# Shaping a minibinder against the FKBP-type domain of trigger factor

The starting design was a 71-residue, three-helix minibinder that lay across strands and loops of its target, the FKBP-type PPIase domain of trigger factor from Streptomyces avermitilis. All structures here were predicted, and every binding outcome was computed from their interfaces rather than measured.

Target sequence: GDVVTLDLEAKVDGEVLEDGVAEGVSYTIGSGELLDGIDDAVKGLEAGGETTFTSELKGGSAAGKEAEVTVKVSQVAARELP

Starting design: PSVAEIMNIAARNAAGASDKQAKKIVILVFMLHGGYKNEKEKKKIERRFDIYLEKIEKYRKKKALEKLLLQ

A model of the two together, with the target as the first chain:
């Protein structure tokens, strides 16, 4: 899968989680490494594309709660080596 | 996943980011994988960030070498 650069923001009950915000994440689409639902949510997005989906948090102070996760794709690069 | 697996995931995902954002990415990845549940455990991860940064630098160097080999 392609490697993308993502910005992430997670909200629980409408409030942004302090630990749920990060920019410049290097994510391999299809890897399943980041969180459940992200691969389906970013499917078909182009650079500058943004989507929001729901996923359950496994850790942090809100563990076990559903988060509304917004993902913005800032760069898409094809995998170049094996 | 084990702590070592989470650390490897965090380092790969942080390799393209600034050091400031790399710290946030490490905390985010640990949260997403259940690597901490309270502030005390979170602070342990933060205190060990120098170790995580070392692993991040390995991935940064690997990526840079791969670019050179493609030229």
């Amino acid at each position: 899968g392609d490697v993308v650069t993502l910005d992430l923001e997670a909200k629980v009950d409408g409030e942004v989680l302090e630990d749920g915000v990060a920019e410049g994440v290097s994510y391999t689409i299809g890897s399943g490494e980041l969180l459940d639902g992200i691969d389906d949510a970013v499917k078909g997005l182009e650079a500058g594309g943004e989507t929001t989906f729901t996923s359950e948090l496994k850790g942090g102070s809100a563990a076990g709660k559903e988060a509304e996760v917004t993902v913005k794709v800032s760069q898409v690069a094809a995998r170049e080596l094996p | 996943p084990s702590v070592a697996e989470i650390m490897n995931i965090a380092a790969r995902n942080a390799a393209g980011a600034s050091d400031k954002q790399a710290k946030k990415i490490v905390i985010l990845v640990f949260m997403l994988h259940g690597g901490y549940k309270n502030e005390k455990e979170k602070k342990k991860i933060e205190r060990r960030f120098d170790i995580y940064l070392e692993k991040i630098e390995k991935y940064r160097k690997k990526k840079a070498l791969e670019k050179l080999l493609l030229q």

On binder helix 1, I9 and R12 met target E33, and N13 made a backbone hydrogen bond with target S26. Helix 2 set I25, L28 and L32 against a hydrophobic patch formed by target L8, V25, L34 and L35. Further along, binder M31 and Y36 paired their backbones with target G59 and G60, while K42 on helix 3 formed a salt bridge with target D19.

Each design below was made from the baseline, meaning the best binder up to that point.

## 1. N13F + E66R + L70I

Binder N13 rested against target V25, while E66 and L70 on helix 3 had no steady partners. Predicted binding was about the same, so the changes were not kept. F13 retained the backbone bond and also reached target Y27, E33 and L34, and R66 formed a salt bridge with target E80. Extra contacts alone did not guarantee a gain.

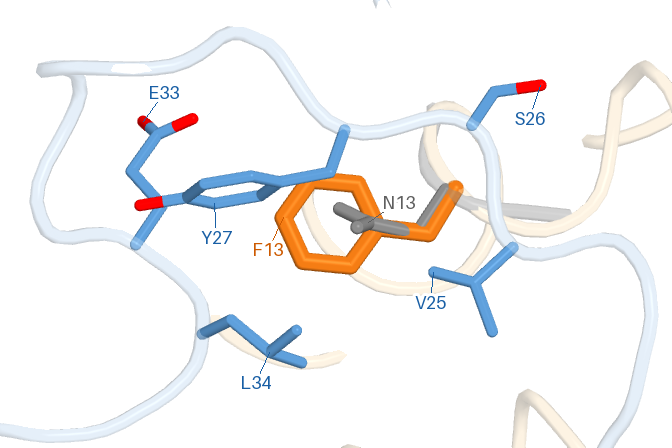
N13F, with the old side chain in gray, the new one in orange, and target V25, S26, Y27, E33 and L34 in blue. Throughout, dashed lines are the polar contacts of just the one model drawn; only those that persist from model to model count as bonds in the text.

## 2. H33Y + K37Y + L70F

H33 on helix 2 hydrogen-bonded to the backbone of target E33, the binder's loop residue K37 touched target A63, and L70 was free. The design finished about level in silico and was set aside. Y33 only grazed the target, and F70 met target L81. Y37 gained a hydrogen bond to target D19 as binder Y36 lost its own, so gains and losses may have cancelled.

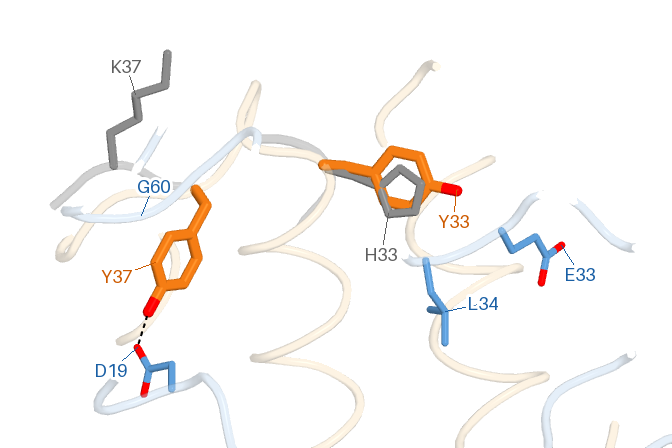
K37Y and H33Y near target D19, E33, L34 and G60, with the old binder laid onto the new pose.

## 3. Q21K + M31R

On helix 2, Q21 hydrogen-bonded to the backbone of target E23, and M31 lay against target D19 and G59. The modelled interaction got far weaker. The binder shifted, K21 hardly reached target E23, and R31 bonded to the backbone of target E18. The backbone bonds to target G59 and G60 disappeared, which plausibly loosened that end of the interface.

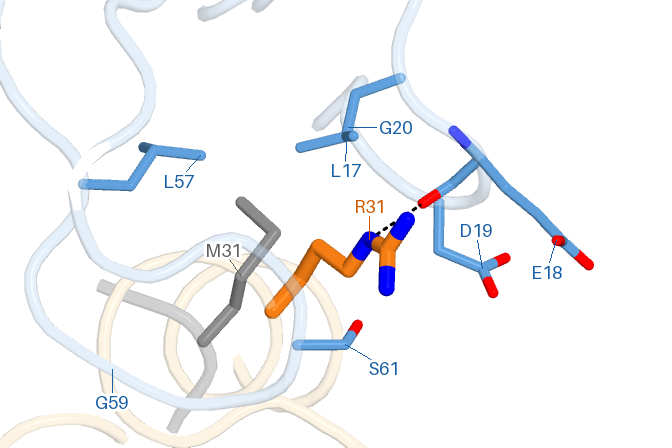
M31R among target L17, E18, D19, L57 and G59.

## 4. M31I + K42D

Binder M31 and K42 both touched target D19, the lysine through a salt bridge. This design underperformed the baseline in silico. I31 kept the backbone bond to target G59 and reached target L57, but D42 put a negative charge beside target D19, which also lost its hydrogen bond to binder Y36. Repulsion was a likely cause, although the two changes were not separated.

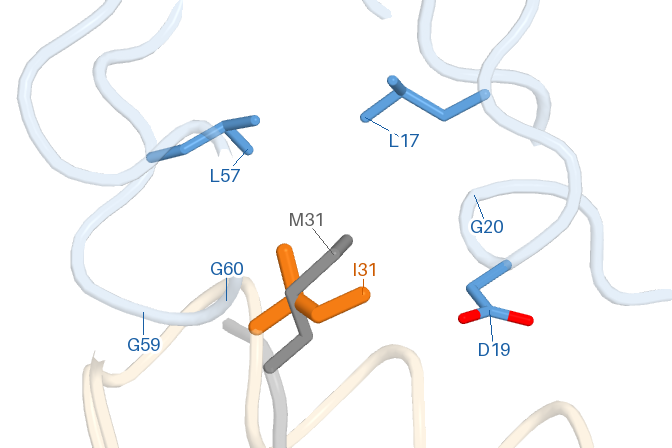
M31I beside target D19, L57 and G59.

## 5. M31P + K43E + L70K

M31 supplied the backbone bond to target G59, whereas K43 and L70 on helix 3 had no lasting contacts. Predicted binding was far weaker, and the binder could not be placed reliably. Proline lacks an amide hydrogen and tends to disrupt helices, so it may have distorted the end of helix 2.

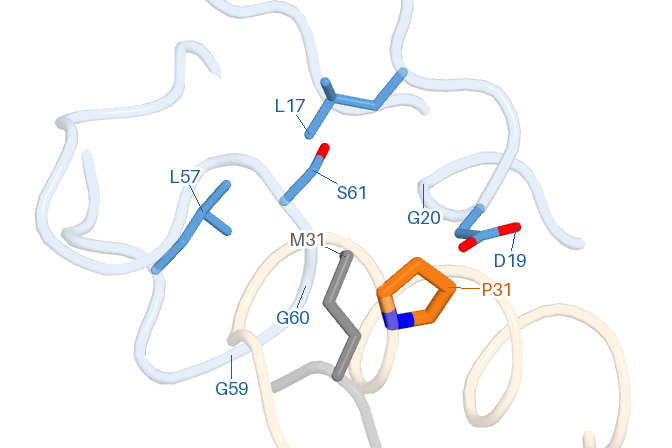
M31P laid onto the earlier design's pose, near target D19, L57, G59 and G60.

## 6. Q21D + M31E + K42R

Binder Q21 contacted target E23, and M31 and K42 contacted target D19. The design came out far behind in the prediction, with no trustworthy pose. K42R preserved the positive charge, so suspicion fell more on the new carboxylates, both introduced where the baseline faced acidic target residues.

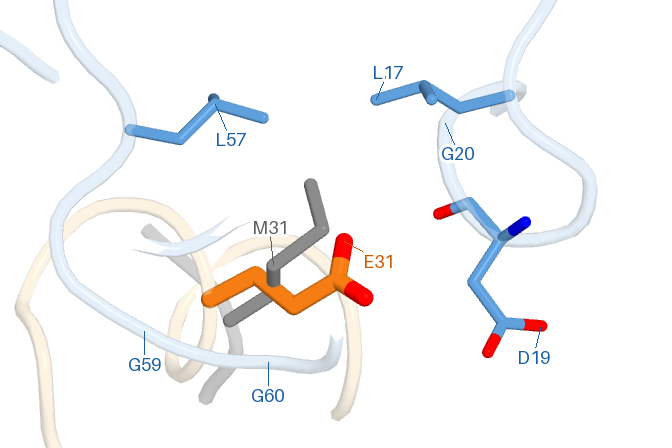
M31E with target L17, D19, L57 and G59.

## 7. I25Y + H33W + K37L

I25 sat against target V25, H33 bonded to the backbone of target E33, and K37 touched target A63. The modelled interaction became much weaker, and no dependable placement emerged. Two bulky aromatics on helix 2 might have prevented a close fit, but there were no contacts to check this against.

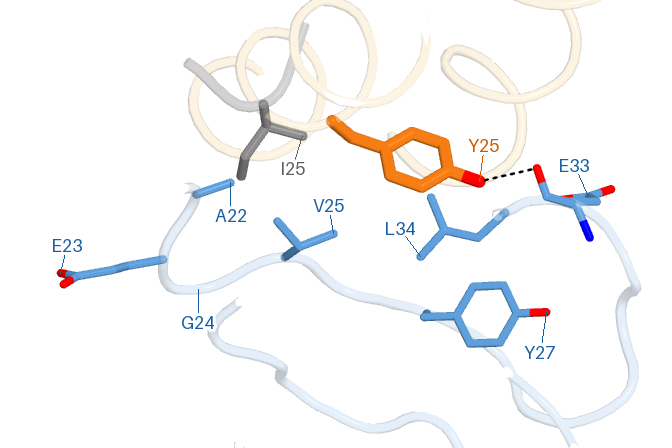
I25Y with target A22, V25, Y27 and L34.

## 8. A17P + V29A

A17, in the loop after helix 1, touched target G24, and V29 on helix 2 brushed target L34. Predicted binding was weaker. The binder moved, P17 had no steady partner, and A29 remained marginal. Binder N13 lost its backbone bond to target S26, perhaps because proline restricted the loop and repositioned helix 1.

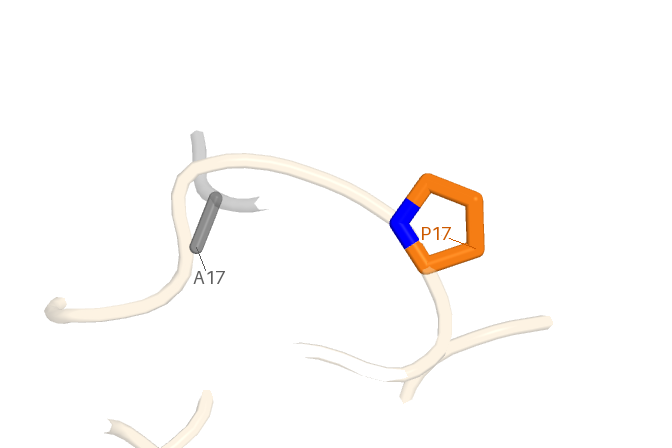
A17P with the old binder laid onto the new pose and no target residue close enough to draw.

## 9. Q21E

Binder Q21 leaned on target E23 and hydrogen-bonded to its backbone. Predicted binding was essentially unchanged, and the starting design remained the baseline. E21 kept the hydrogen bond despite the neighbouring like charge. This position therefore seemed tolerant, hinting that the acid at position 31 had mattered more in design 6.

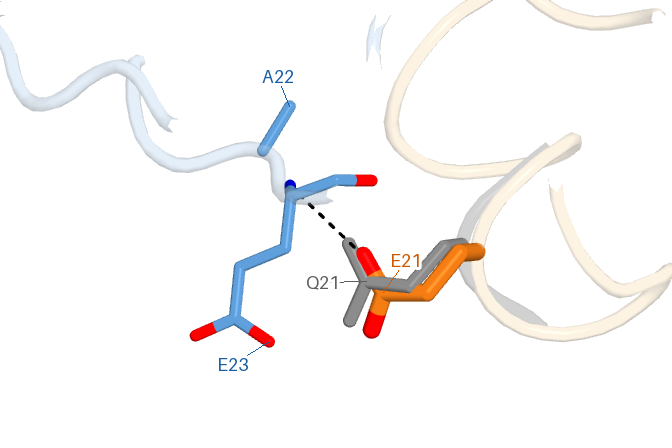
Q21E next to target A22 and E23.

## 10. Q21L + L32F + H33Y

Q21 and H33 both hydrogen-bonded to the target backbone, and L32 nestled against target L34 and L35. The design came out behind in the prediction. L21 met target V25 and F32 reached target A10, L57 and V69, among others, but both hydrogen bonds were lost, as was the backbone bond to target S26. Fitting the larger rings may have cost polar contacts.

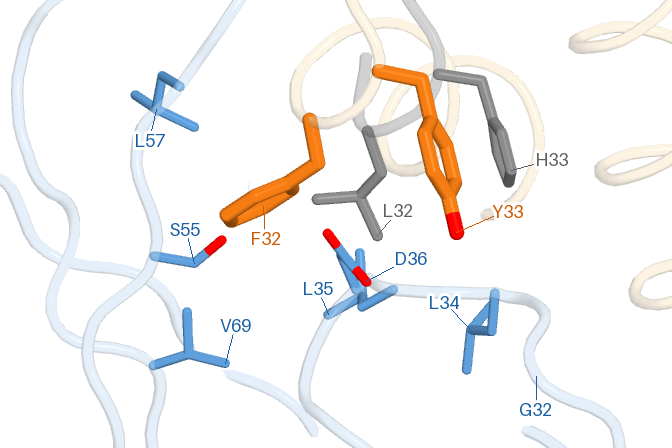
L32F and H33Y among target L34, L35, L57 and V69.

## 11. L32H + K42E + L70N

Binder L32 covered target L34 and L35, K42 paired with target D19, and L70 had no regular contact. The design underperformed by a wide margin in silico, leaving its pose uncertain. A polar ring facing leucines and a carboxylate facing aspartate could each have contributed.

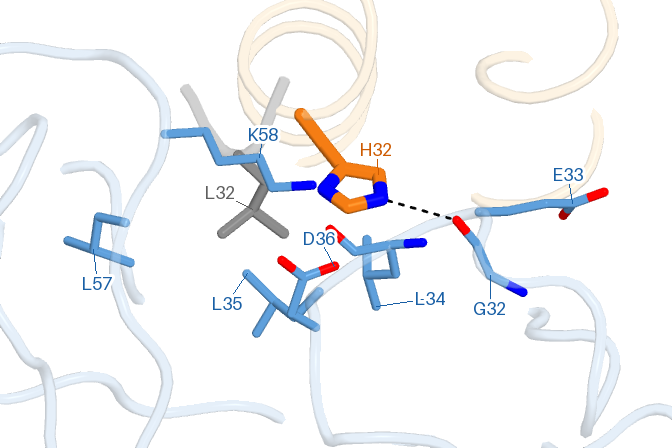
L32H with target L34, L35, D36 and L57.

## 12. N13L

N13 on helix 1 touched target V25 and paired its backbone with target S26. Predicted binding was stronger, and this design became the baseline. L13 kept both contacts and added target L34. As the only change, it earned the credit, probably because a nonpolar side chain suited this patch better than an amide. Phenylalanine had brought no net gain in design 1, so shape seemed to matter too.

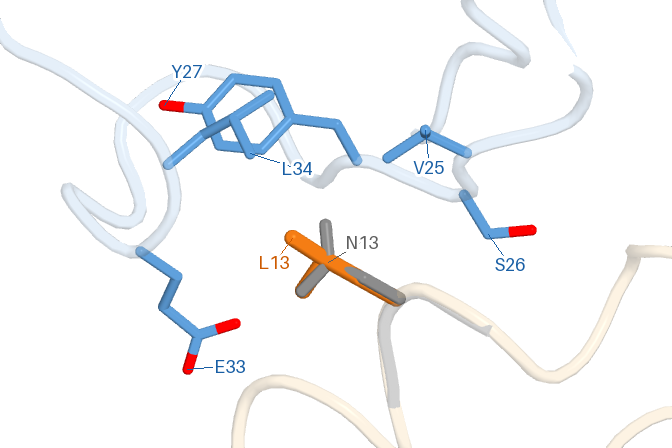
N13L beside target V25, S26 and L34.

## 13. L13M + K55V

Binder L13 lay against target V25 and L34, while K55 on helix 3 had no stable partner. The modelled interaction got stronger, and both changes were carried forward. M13 additionally spread over target S26, Y27 and E33, whereas V55 stayed out of contact. Methionine's flexible chain, able to follow an uneven surface, was the likelier cause, though it was not tested alone.

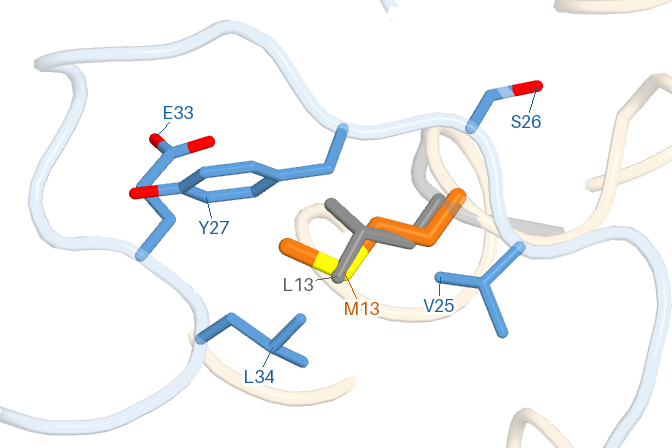
L13M against target V25, S26, Y27, E33 and L34.

## 14. M13G + M31K + E66D

M13 covered the patch around target V25, M31 touched target L17, D19 and G59, and E66 met target L81. The design fell far behind in the prediction. G13 retained only its backbone bond, K31 bonded to the backbone of target E18, and D66 sat near the like charge of target E80. Lost packing and glycine's poor helix propensity probably contributed.

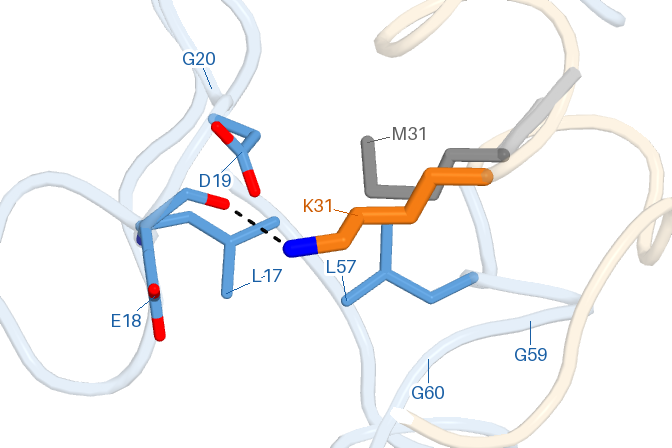
M31K near target L17, E18, D19 and G59.

## 15. R12Q + I25L + E66L

R12 formed a salt bridge with target E33, I25 touched target V25, and E66 touched target L81. Predicted binding was much weaker. Q12 and L66 made no steady contacts, and L25 moved to target A22 and L34 in a shifted pose lacking the backbone bond to target S26. The salt bridge and isoleucine's shape may both have helped align the binder.

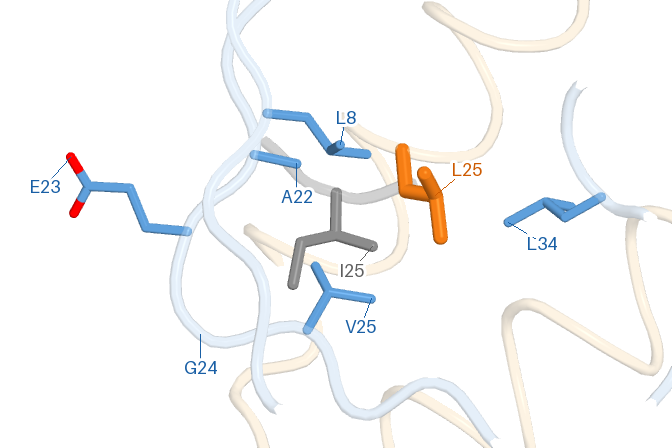
I25L among target L8, A22, V25 and L34.

## 16. L28F + L32V + K63R

On helix 2, L28 contacted target L8 and G20, and L32 contacted target L34 and L35; K63 on helix 3 grazed target S26. The design outperformed the baseline in silico and replaced it. F28 extended to target A22 and L35, V32 kept only target L35, and R63 hydrogen-bonded to target S26. The smaller valine may have made room for the ring, but no change was isolated.

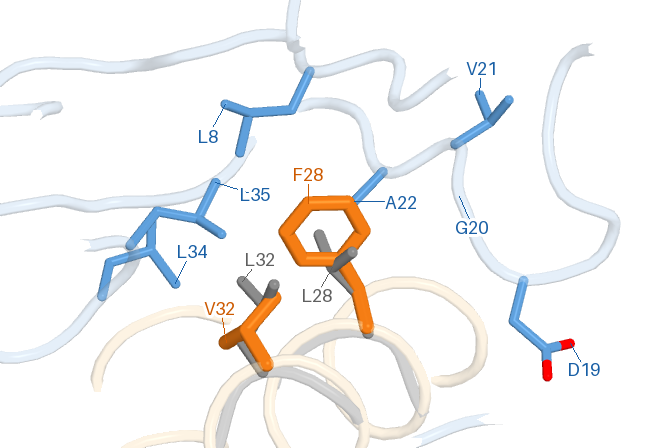
L28F and L32V with target L8, G20, A22, L34 and L35.

## 17. K24R + E57N + E66R

K24 on helix 2 skimmed target V21 and A22, binder E57 was free, and E66 now formed a salt bridge with target R79. The modelled interaction held about steady, so the baseline stayed. R24 remained peripheral, and N57 and R66 had no steady partners. The salt bridge and binder R63's hydrogen bond both vanished, suggesting that neither was essential.

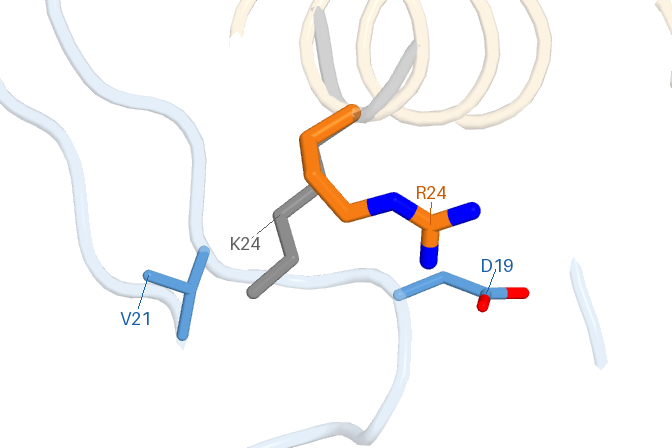
K24R near target D19 and V21.

## 18. M13W + R63H

Binder M13 fitted against target V25, Y27, E33 and L34, and R63 bonded to target S26. Predicted binding was far weaker. W13 reached target L8, L35 and I38, while H63 scarcely met target S26. Binder F28 lost target L35, and binder I9 and H33 lost their contacts with target E33. The large indole probably disturbed its neighbours, since losing the R63 bond had been tolerated in design 17.

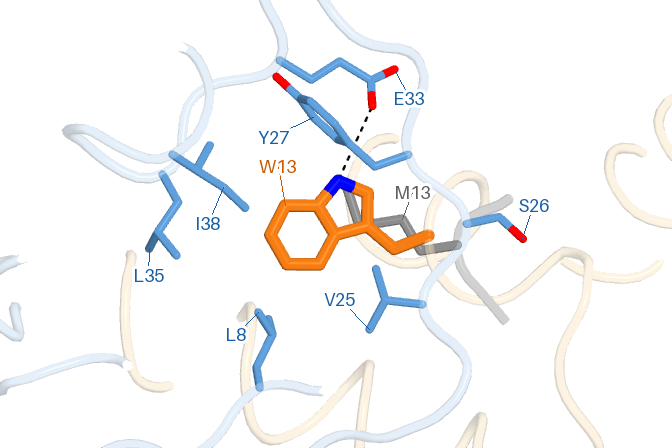
M13W among target L8, V25, Y27, L35 and I38.

## 19. K24R

Binder K24 made only glancing contact with target V21 and A22. The design came out about even in the prediction and was not adopted. R24 approached target E18 and D19 without forming a salt bridge, so exchanging one positive side chain for another apparently mattered little here.

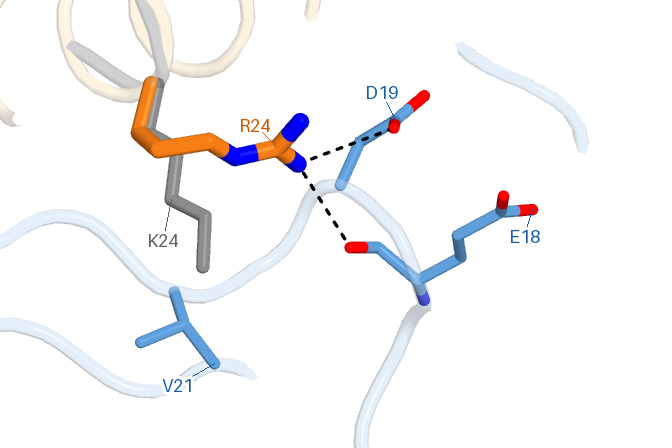
K24R beside target E18, D19 and V21.

## What this target wants from a binder

The best was design 16, which carried N13M + L28F + L32V + K55V + K63R relative to the start. Its interface was confidently modelled, and its predicted binding was far stronger than the starting design's.

Final sequence: PSVAEIMNIAARMAAGASDKQAKKIVIFVFMVHGGYKNEKEKKKIERRFDIYLEVIEKYRKKRALEKLLLQ

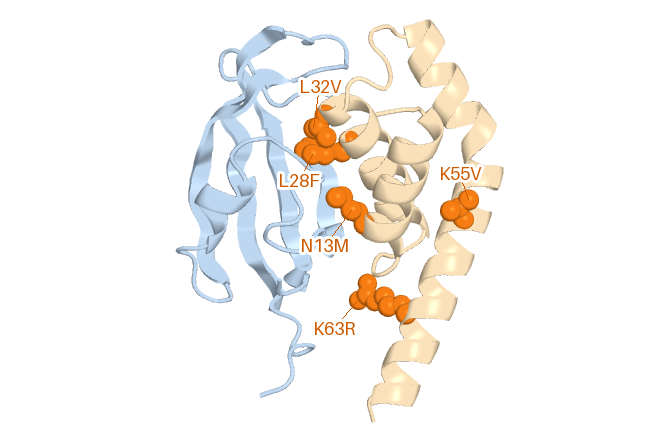
The final complex, with the target in pale blue, the binder in pale orange, and side chains that differ from the start as orange spheres.

The predictions favored well-fitted nonpolar side chains over target L8, V25, Y27, L34 and L35. At binder position 13 that meant leucine or, apparently better, methionine. On helix 2, it meant keeping I25 and combining an aromatic F28 with a small V32.

Around this core, the predictions favored positive residues at binder positions 12 and 42, facing target E33 and D19, and retaining H33 for its bond to the target backbone. They also favored preserving the backbone bonds from binder positions 13, 31 and 36 to target S26, G59 and G60. Every design that replaced M31 fell behind, although each carried other changes too.

Changes to avoid, judged mostly from combinations, were glycine or tryptophan at binder position 13, proline at 17 or 31, charge at 31, histidine at 32 and acids at 42. Positions 21, 24, 66 and 70 tolerated some substitutions without benefit. Overall, the predictions favored added packing only where the existing backbone bonds survived.